# How a Nanobody Meets SEC13: Reading an Interface One Step at a Time

## The starting design

Our target is SEC13 from Dikarya, a protein best known as part of the coat on vesicles leaving the endoplasmic reticulum. The chain used here may be one domain of it.

Target, SEC13: MDHKIFHAHGIGVNSVSWAPSSQPGSLVSANAGGKEGGVRRFVTGGSDNLLRVWGWDQASLSYKVEGAPLQGHGDWVRDVAWSPTVLQKSYISSASQDKTVRIWTSSAASSPGQWESKVLQFEREVWRVSWSLSGNVLAVSGGDNKVSLWKENLRGEWECVKEIEE

The binder is a nanobody, a single antibody domain that usually grips its target with three loops: CDR1, CDR2 and CDR3.

Starting binder: QVQLVESGGGLVQAGGSLRLSCTASGRTFSILMMAWFRQAPGKEREFLATVIWRTGSTYYMDSVKGRFTISRDKGKNTVYLQMDSLKPEDTAVYYCTAIHLSETLDVYWGQGTQVTVSS

The predicted pose of the binder on its target:
């Protein structure tokens, strides 16, 4: 009887990331005191090439998917990260076997569950995405053993501003 | 399909400590994260802390940060909640949850364990 590798193939979910406590679109600015924050939203990404955003439903004491799955990746989503910054937009980044990163945005002016994406193209499969503590820099790493750093310019376009080897 | 059994609750004096345990059985390989909630009399069920099963990464509500510690033992399919510096306001039924994701997301609940903190 062969061993199965469940972490990559068994459940279809490769990464999860919590939303910050103060999400765009809140009518009340959440204090870091925690008691008003409630159960956090989160995002998942998996081997079905999709991301899903989940929100807590107090009436059913369960999570419900918020909106349609975030479609666009052509292969496994390896990693997801929800940006900690919360002014006018929520940002989620995703890394994929399809050699892209997608940066998903949802603004306070749009309906919950509506996400648009911008695509960053890479030469190799992308394995990791992470945000700086302020949420203004996206770090990306993949098959080239380098970390590239990305920022959004005033036109909403993402530019690589540095590469770091280690 | 996933069963959760909590233990470790009881009566404790203010300032004391308790360690809760919750063991998962059944189809546990698809557990994404485990969490602790509590419900005080007359109040809604309140989220406390969670741990991502694969990585061990944790998250806490600010009201318990620094006093409560969530941890897990993957080999025993068990999540723990170490509760220190307990206050009468921590009196509640404590629930373990497992968030299981395969084709659908399912949230499994234990039956709860009573924690009573006397003054």
């Amino acid at each position: 009887m062969d061993h199965k590798i469940f972490h990559a193939h068994g459940i279809g979910v490769n990464s999860v990331s919590w939303a910050p406590s103060s999400q765009p679109g809140s009518l009340v600015s959440a204090n870091a005191g925690g008691k008003e924050g409630g159960v956090r939203r989160f995002v998942t990404g998996g081997s079905d090439n999709l991301l899903r955003v989940w929100g807590w439903d107090q009436a059913s004491l369960s999570y419900k998917v918020e909106g349609a799955p975030l479609q666009g990746h052509g292969d496994w989503v390896r990693d997801v990260a929800w940006s900690p910054t919360v002014l006018q937009k929520s940002y989620i980044s995703s890394a994929s076997q399809d050699k892209t990163v997608r940066i998903w945005t949802s603004s306070a002016a749009s309906s919950p569950g509506q996400w648009e994406s911008k695509v960053l193209q890479f030469e190799r499969e992308v394995w990791r995405v992470s945000w700086s503590l302020s949420g203004n820099v996206l770090a990306v790493s993949g098959g080239d053993n380098k970390v590239s750093l990305w920022k959004e310019n005033l036109r909403g376009e993402w530019e690589c501003v540095k590469e770091i080897e280690e | 399909q996933v069963q959760l059994v909590e233990s470790g609750g009881g009566l404790v004096q203010a300032g004391g400590s308790l360690r809760l345990s919750c063991t998962a059985s059944g189809r546990t390989f698809s557990i994404l994260m485990m969490a602790w909630f509590r419900q005080a009399p007359g109040k809604e069920r309140e989220f406390l802390a969670t741990v991502i099963w694969r990585t061990g990464s944790t998250y806490y509500m600010d009201s318990v940060k620094g006093r409560f510690t969530i941890s897990r033992d993957k080999g025993k399919n068990t999540v723990y909640l170490q509760m220190d510096s307990l206050k009468p306001e921590d009196t509640a039924v404590y629930y373990c949850t497992a968030i299981h994701l395969s084709e659908t997301l399912d949230v499994y609940w234990g039956q709860g364990t009573q924690v009573t903190v006397s003054s």

Numbers simply count along each chain, not by an antibody scheme. All structures and binding effects here are calculated; none has been measured.

How does the starting design sit? The model offers no placement it trusts, so we cannot say which target residue any binder side chain touches. This design is the first incumbent, and each step is compared with the incumbent of its moment.

## The three binding loops

What happens if two neighbors in the binder's CDR1 change together, L32R and M33T? Prediction: L32R/M33T is predicted to weaken binding, so the incumbent stays. Neither version has a trusted pose, so no contact explains the result. One inference is that exchanging two apolar side chains for a charged one and a small polar one costs apolar contact.

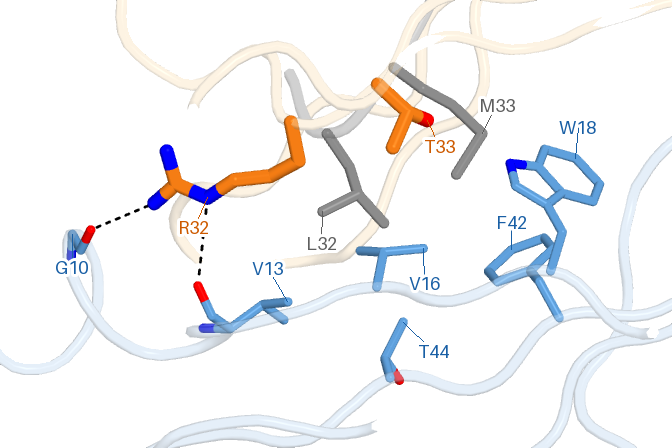
L32R/M33T in close-up, with the old side chains gray, the new ones orange and target residues including V13, V16, W18 and F42 blue. The close-ups each come from a single predicted structure, whose polar contacts are dashed; the text goes by what most predictions agree on, which may be fewer bonds.

Now spread the changes out: S30G in CDR1, with I99M and L105I in CDR3. Does reshaping apolar side chains matter? Prediction: binding is weaker with S30G/I99M/L105I, and the incumbent is kept. I99M and L105I both stay apolar, so shape may matter as well as greasiness. Without a reliable pose, the three substitutions cannot be told apart.

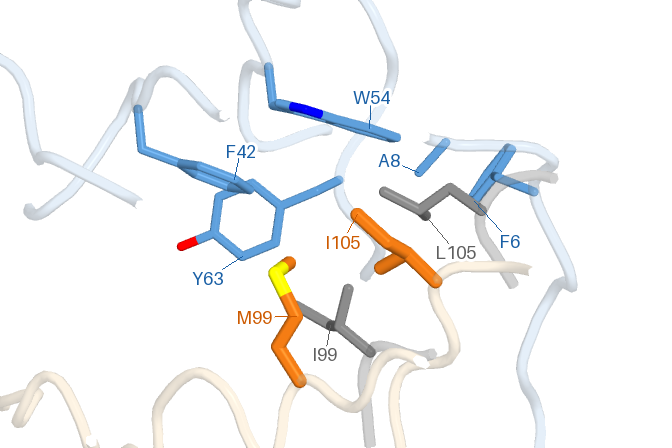
L105I and I99M in close-up, with target residues F6, A8, F42, W54 and Y63.

What about F29Y and L32N in CDR1, joined by Y59W in CDR2? Prediction: F29Y/L32N/Y59W is disfavored by the calculation, leaving the incumbent in place. L32N puts a polar group where an apolar one was, which is a plausible cost. The larger ring of Y59W could be to blame too, and the pose is too uncertain to decide.

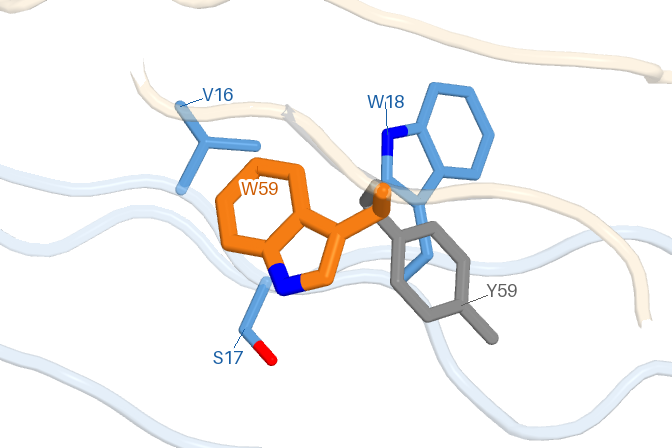
Y59W in close-up, the old binder laid onto the new pose, with target residues V16, S17 and W18.

Suppose position 32 stays apolar but gains a ring, L32F, while Y59F removes a hydroxyl and L105N brings a polar side chain into CDR3. Better or worse? Prediction: L32F/Y59F/L105N is predicted to bind more weakly, and the incumbent holds. L105N may lose apolar contact, but L105I also sits in a losing step, so polarity cannot be the whole story there.

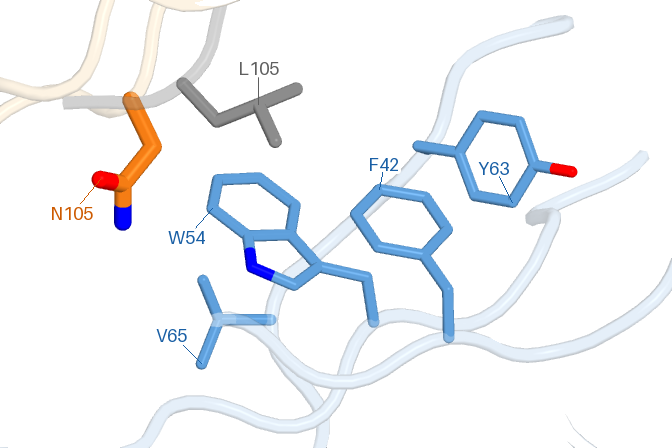
L105N in close-up, with target residues F42, W54, Y63 and V65.

Can CDR2 take a positive charge? Try I52K with Y59F. Prediction: I52K/Y59F is predicted to diminish binding; the incumbent is unchanged. A charged lysine is a poor stand-in for isoleucine if its surroundings are apolar. That remains an inference, since the model gives no dependable contacts and Y59F came along.

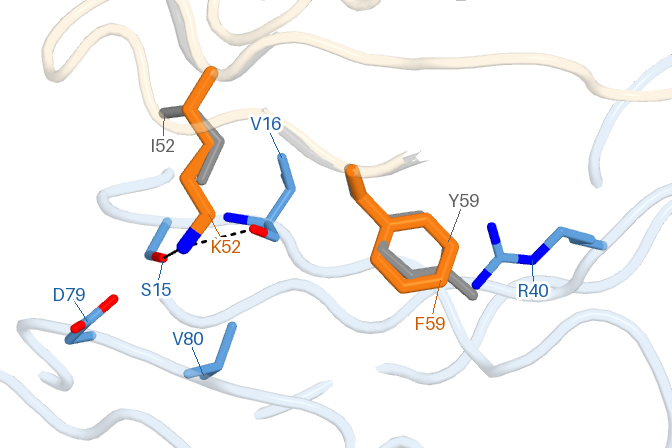
I52K and Y59F in close-up, the old binder laid onto the new pose, with target residues S15, V16, R40, D79 and V80.

Next, L32Y in CDR1 and R54S in CDR2: one side chain gains a ring and a hydroxyl, the other loses its length and charge. What follows? Prediction: the calculation disfavors L32Y/R54S, and nothing is carried forward. R54S gives up a long side chain able to form several hydrogen bonds, a possible loss. No trusted contact shows whether R54 was using that ability.

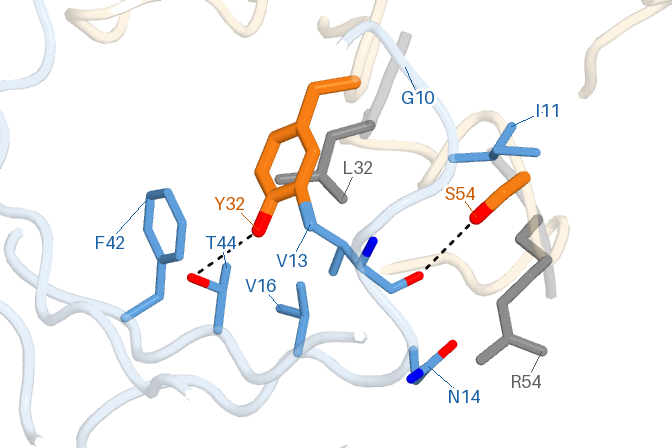
L32Y and R54S in close-up, with target residues including V13, N14, V16 and F42.

What if CDR3 is changed more boldly, with L105R and V107Y, while F29V trims CDR1? Prediction: binding is weaker for F29V/L105R/V107Y, so the incumbent remains. The charge of L105R is a reasonable suspect, as arginine is costly to bury among apolar groups. The two partners keep it from being more than a suspect.

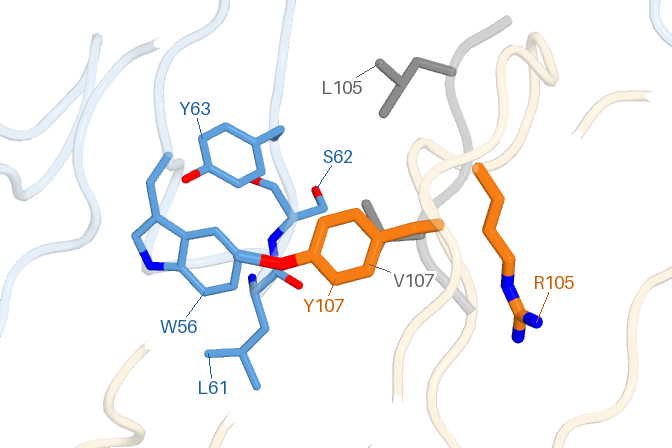
L105R and V107Y in close-up, the old binder laid onto the new pose, with target residues W56, L61, S62 and Y63.

Does L105R fare differently when V107 is left alone and CDR1 carries F29Q instead? Prediction: F29Q/L105R is also predicted to weaken binding, and the incumbent stays put. The shared L105R fits the same concern about a buried charge. Still, F29 changes in both steps, so neither isolates position 105, and the contacts remain unreadable.

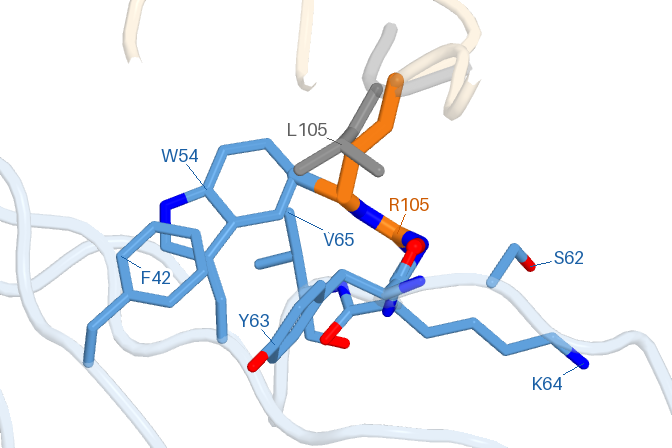
L105R in close-up, with target residues including F42, W54, Y63 and K64.

## The late part of CDR3

Two positions near the end of CDR3 have not been touched yet. What do T104E, which adds a negative charge, and D106E, which keeps one on a longer side chain, do together? Prediction: T104E/D106E is predicted to strengthen binding, and both substitutions join the incumbent. The model now settles on a pose that can be read, yet neither E104 nor E106 keeps a lasting contact with the target. The contacts therefore leave the gain unexplained, and the two glutamates cannot be credited separately.

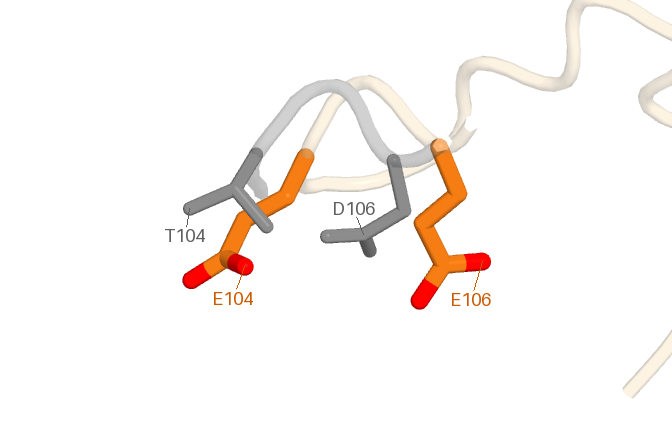
T104E and D106E in close-up, where no target residue is close enough to be drawn.

## The loops against the target's strands

With contacts to read, return to CDR1. Will it accept L32W, much bulkier, beside M33I, shorter and branched? Prediction: L32W/M33I is predicted to bind far more weakly, and the incumbent stays. In the incumbent, L32 rests against the target's V13, and M33 against W18 and F42. The variant has no trusted pose. Poor fit of the new shapes is a fair inference, without saying which matters more.

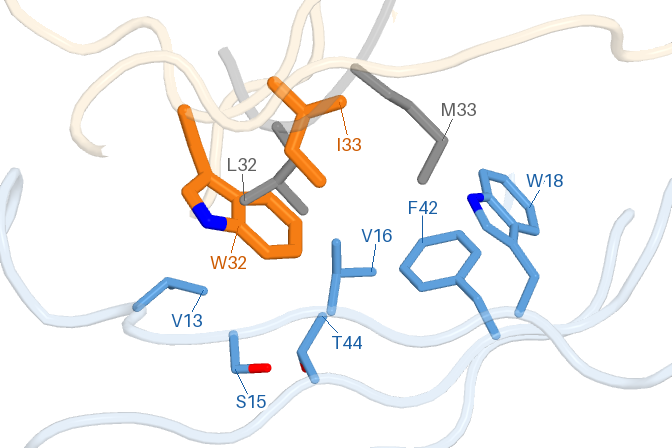
L32W and M33I in close-up, with target residues including V13, V16, W18 and F42.

How about one substitution in each loop: M33I, I52M and V107P? Prediction: M33I/I52M/V107P is strongly disfavored by the calculation, and none is kept. The incumbent's M33 meets W18 and F42, I52 lies on V16 and W18, and V107 touches S62; none of this can be traced in the variant. Proline's rigidity at 107 may disturb CDR3, though the other two changes could hurt as well.

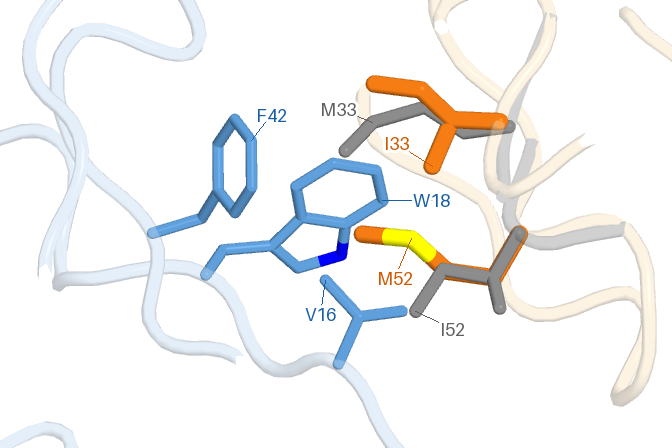
M33I and I52M in close-up, the variant laid onto the earlier design's pose, with target residues V16, W18 and F42.

Can CDR3 keep its apolar character but alter its shapes, through L101V and L105M? Prediction: binding is weaker with L101V/L105M, and the incumbent is retained. L101 sits against V13 and W54, while L105 nestles among F42, W54 and Y63. Valine is smaller than leucine and may fill less of that space, but L105M could equally matter. The variant's own contacts are unresolved.

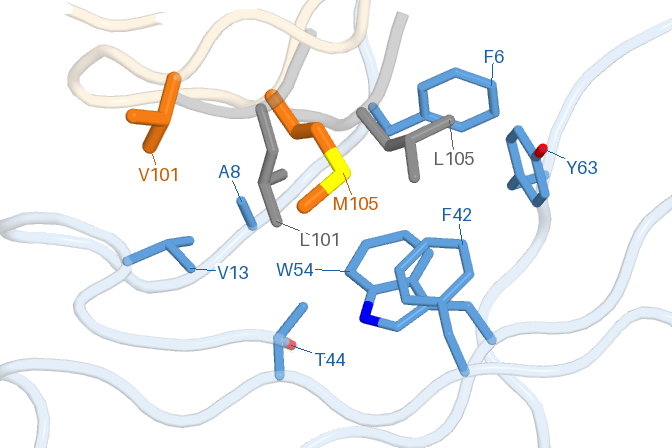
L105M and L101V in close-up, with target residues including V13, F42, W54 and Y63.

What does proline do in CDR2, as I52P, alongside M33I in CDR1 and I99S in CDR3? Prediction: M33I/I52P/I99S is predicted to diminish binding by a wide margin; the incumbent goes on as before. M33 gives up its place on W18 and F42, I52 its place on V16 and W18, and I99 its contact with Y63, with no dependable pose in return. I99S swaps an apolar side chain for a small polar one, a likely part of the cost.

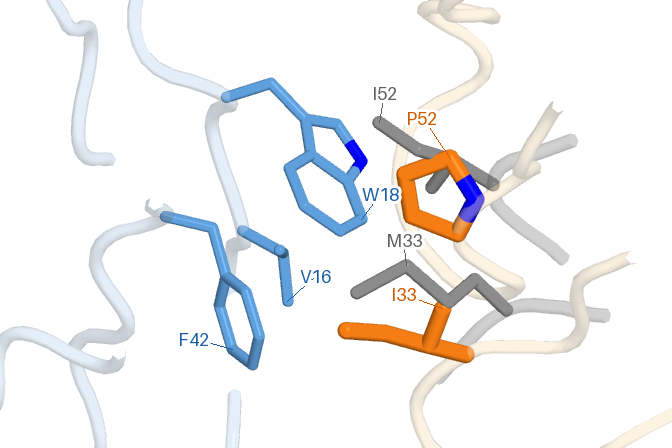
M33I and I52P in close-up, with target residues V16, W18 and F42.

Is the ring at Y59 needed? Test Y59N in CDR2, with S30R in CDR1 and L105I in CDR3. Prediction: S30R/Y59N/L105I is predicted to bind far more weakly, so the incumbent stands. Y59 hydrogen-bonds to the target's S21 and also lies against S21 and G38; L105 covers F42, W54 and Y63; S30 has no lasting contact. Asparagine can hydrogen-bond but has no ring, which may explain part of the loss. The combination does not prove it.

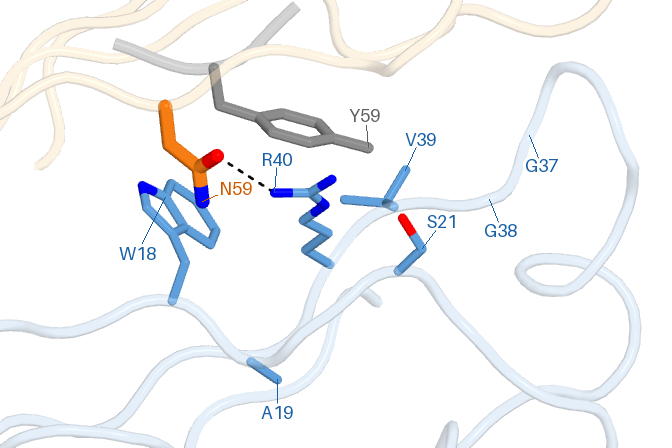
Y59N in close-up, with target residues including W18, S21, G38 and R40.

And a polar side chain in CDR2, I52N, paired with V107I, a slightly larger apolar one in CDR3? Prediction: the calculation puts binding much weaker for I52N/V107I, and the incumbent is not replaced. I52 faces V16 and W18, an apolar setting where asparagine looks ill suited. V107 touches S62, and its substitution may also contribute; the variant's pose is too doubtful to tell.

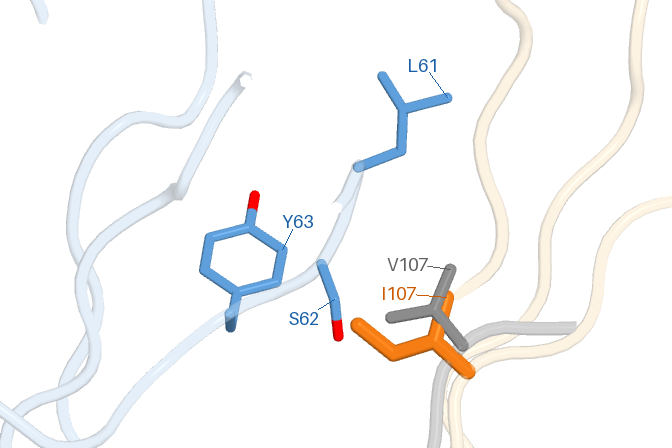
V107I in close-up, the variant laid onto the earlier design's pose, with target residues L61, S62 and Y63.

## CDR1 and the end of CDR3

Finally for these loops, combine F29S, which removes a ring, S30I, which adds an apolar side chain, and V107M, which lengthens one. What now? Prediction: F29S/S30I/V107M is predicted to boost binding by a large margin, and all three are carried forward.

The pose shifts. F29 had only a fleeting contact with H9, and S29 has no lasting one; position 30 has none before or after. V107 touched S62 alone, whereas M107 reaches W56, S62 and Y63. Elsewhere, the binder's D62 gains a hydrogen bond to S21, while L32 leaves V13 and Y59 gives up S21. Methionine's longer apolar side chain plausibly helps it cover the aromatic residues, but no variant separates it from its partners.

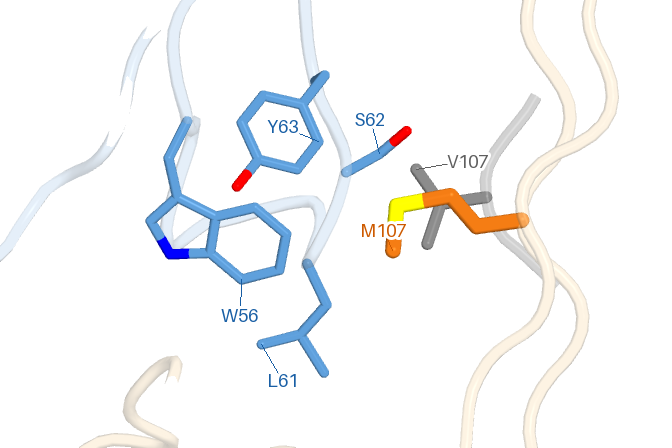
V107M in close-up, with target residues W56, L61, S62 and Y63.

## The whole interface

The overall best is this incumbent, carrying F29S/S30I/T104E/D106E/V107M. Its binding is predicted to be far stronger than the starting design's, and its modelled interface earns moderate confidence.

Final binder: QVQLVESGGGLVQAGGSLRLSCTASGRTSIILMMAWFRQAPGKEREFLATVIWRTGSTYYMDSVKGRFTISRDKGKNTVYLQMDSLKPEDTAVYYCTAIHLSEELEMYWGQGTQVTVSS

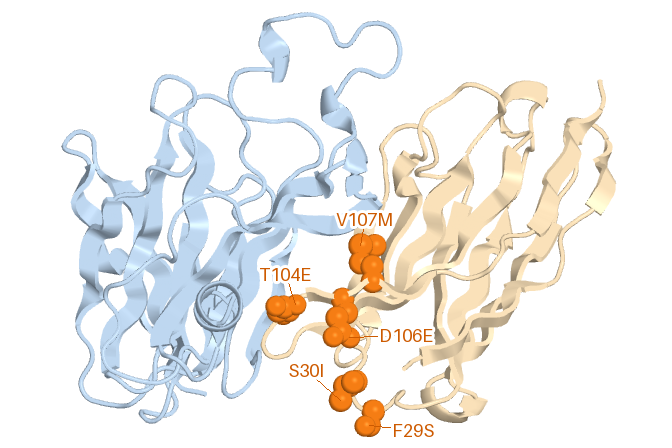
The whole final complex, target pale blue and binder pale orange, with the side chains that differ from the start as orange spheres.

## What this target wants from a binder

The target offers a largely apolar, aromatic surface: V13, V16, W18, F42, W54, W56, L61 and Y63. The predictions favor meeting it with well-fitted apolar side chains. In CDR1, M33 covers W18 and F42, and L32 meets V16. In CDR3, L101 lies on V13, T44 and W54, L105 on F42, W54 and Y63, I99 on Y63, and M107 on W56, S62 and Y63. In CDR2, I52 meets V16.

Apolar alone is not enough. At 32, 52 and 105, polar, charged and other apolar replacements all appear in losing steps, as does M33I. Keeping L32, M33, I52 and L105 is the cautious reading, although every one of those changes had company. Position 107 is more particular: tyrosine, proline and isoleucine fall in losing steps, methionine in a winning one.

Polar groups have a place at the edges. R54's side chain hydrogen-bonds to the backbone of N14, and D62 bonds to S21. Y59 now lies on W18, and its replacements W, F and N all sit in losing steps. The framework helps too, with F37 and W109 on W56, R45 on L61, and F47 on W18 and R40, but no step tests these.

The predictions also favor E104 and E106 as a pair, and S29 and I30 alongside M107, for reasons the contacts do not show. What they advise against is placing charge, polarity or proline in the apolar center, or assuming that any greasy side chain will do.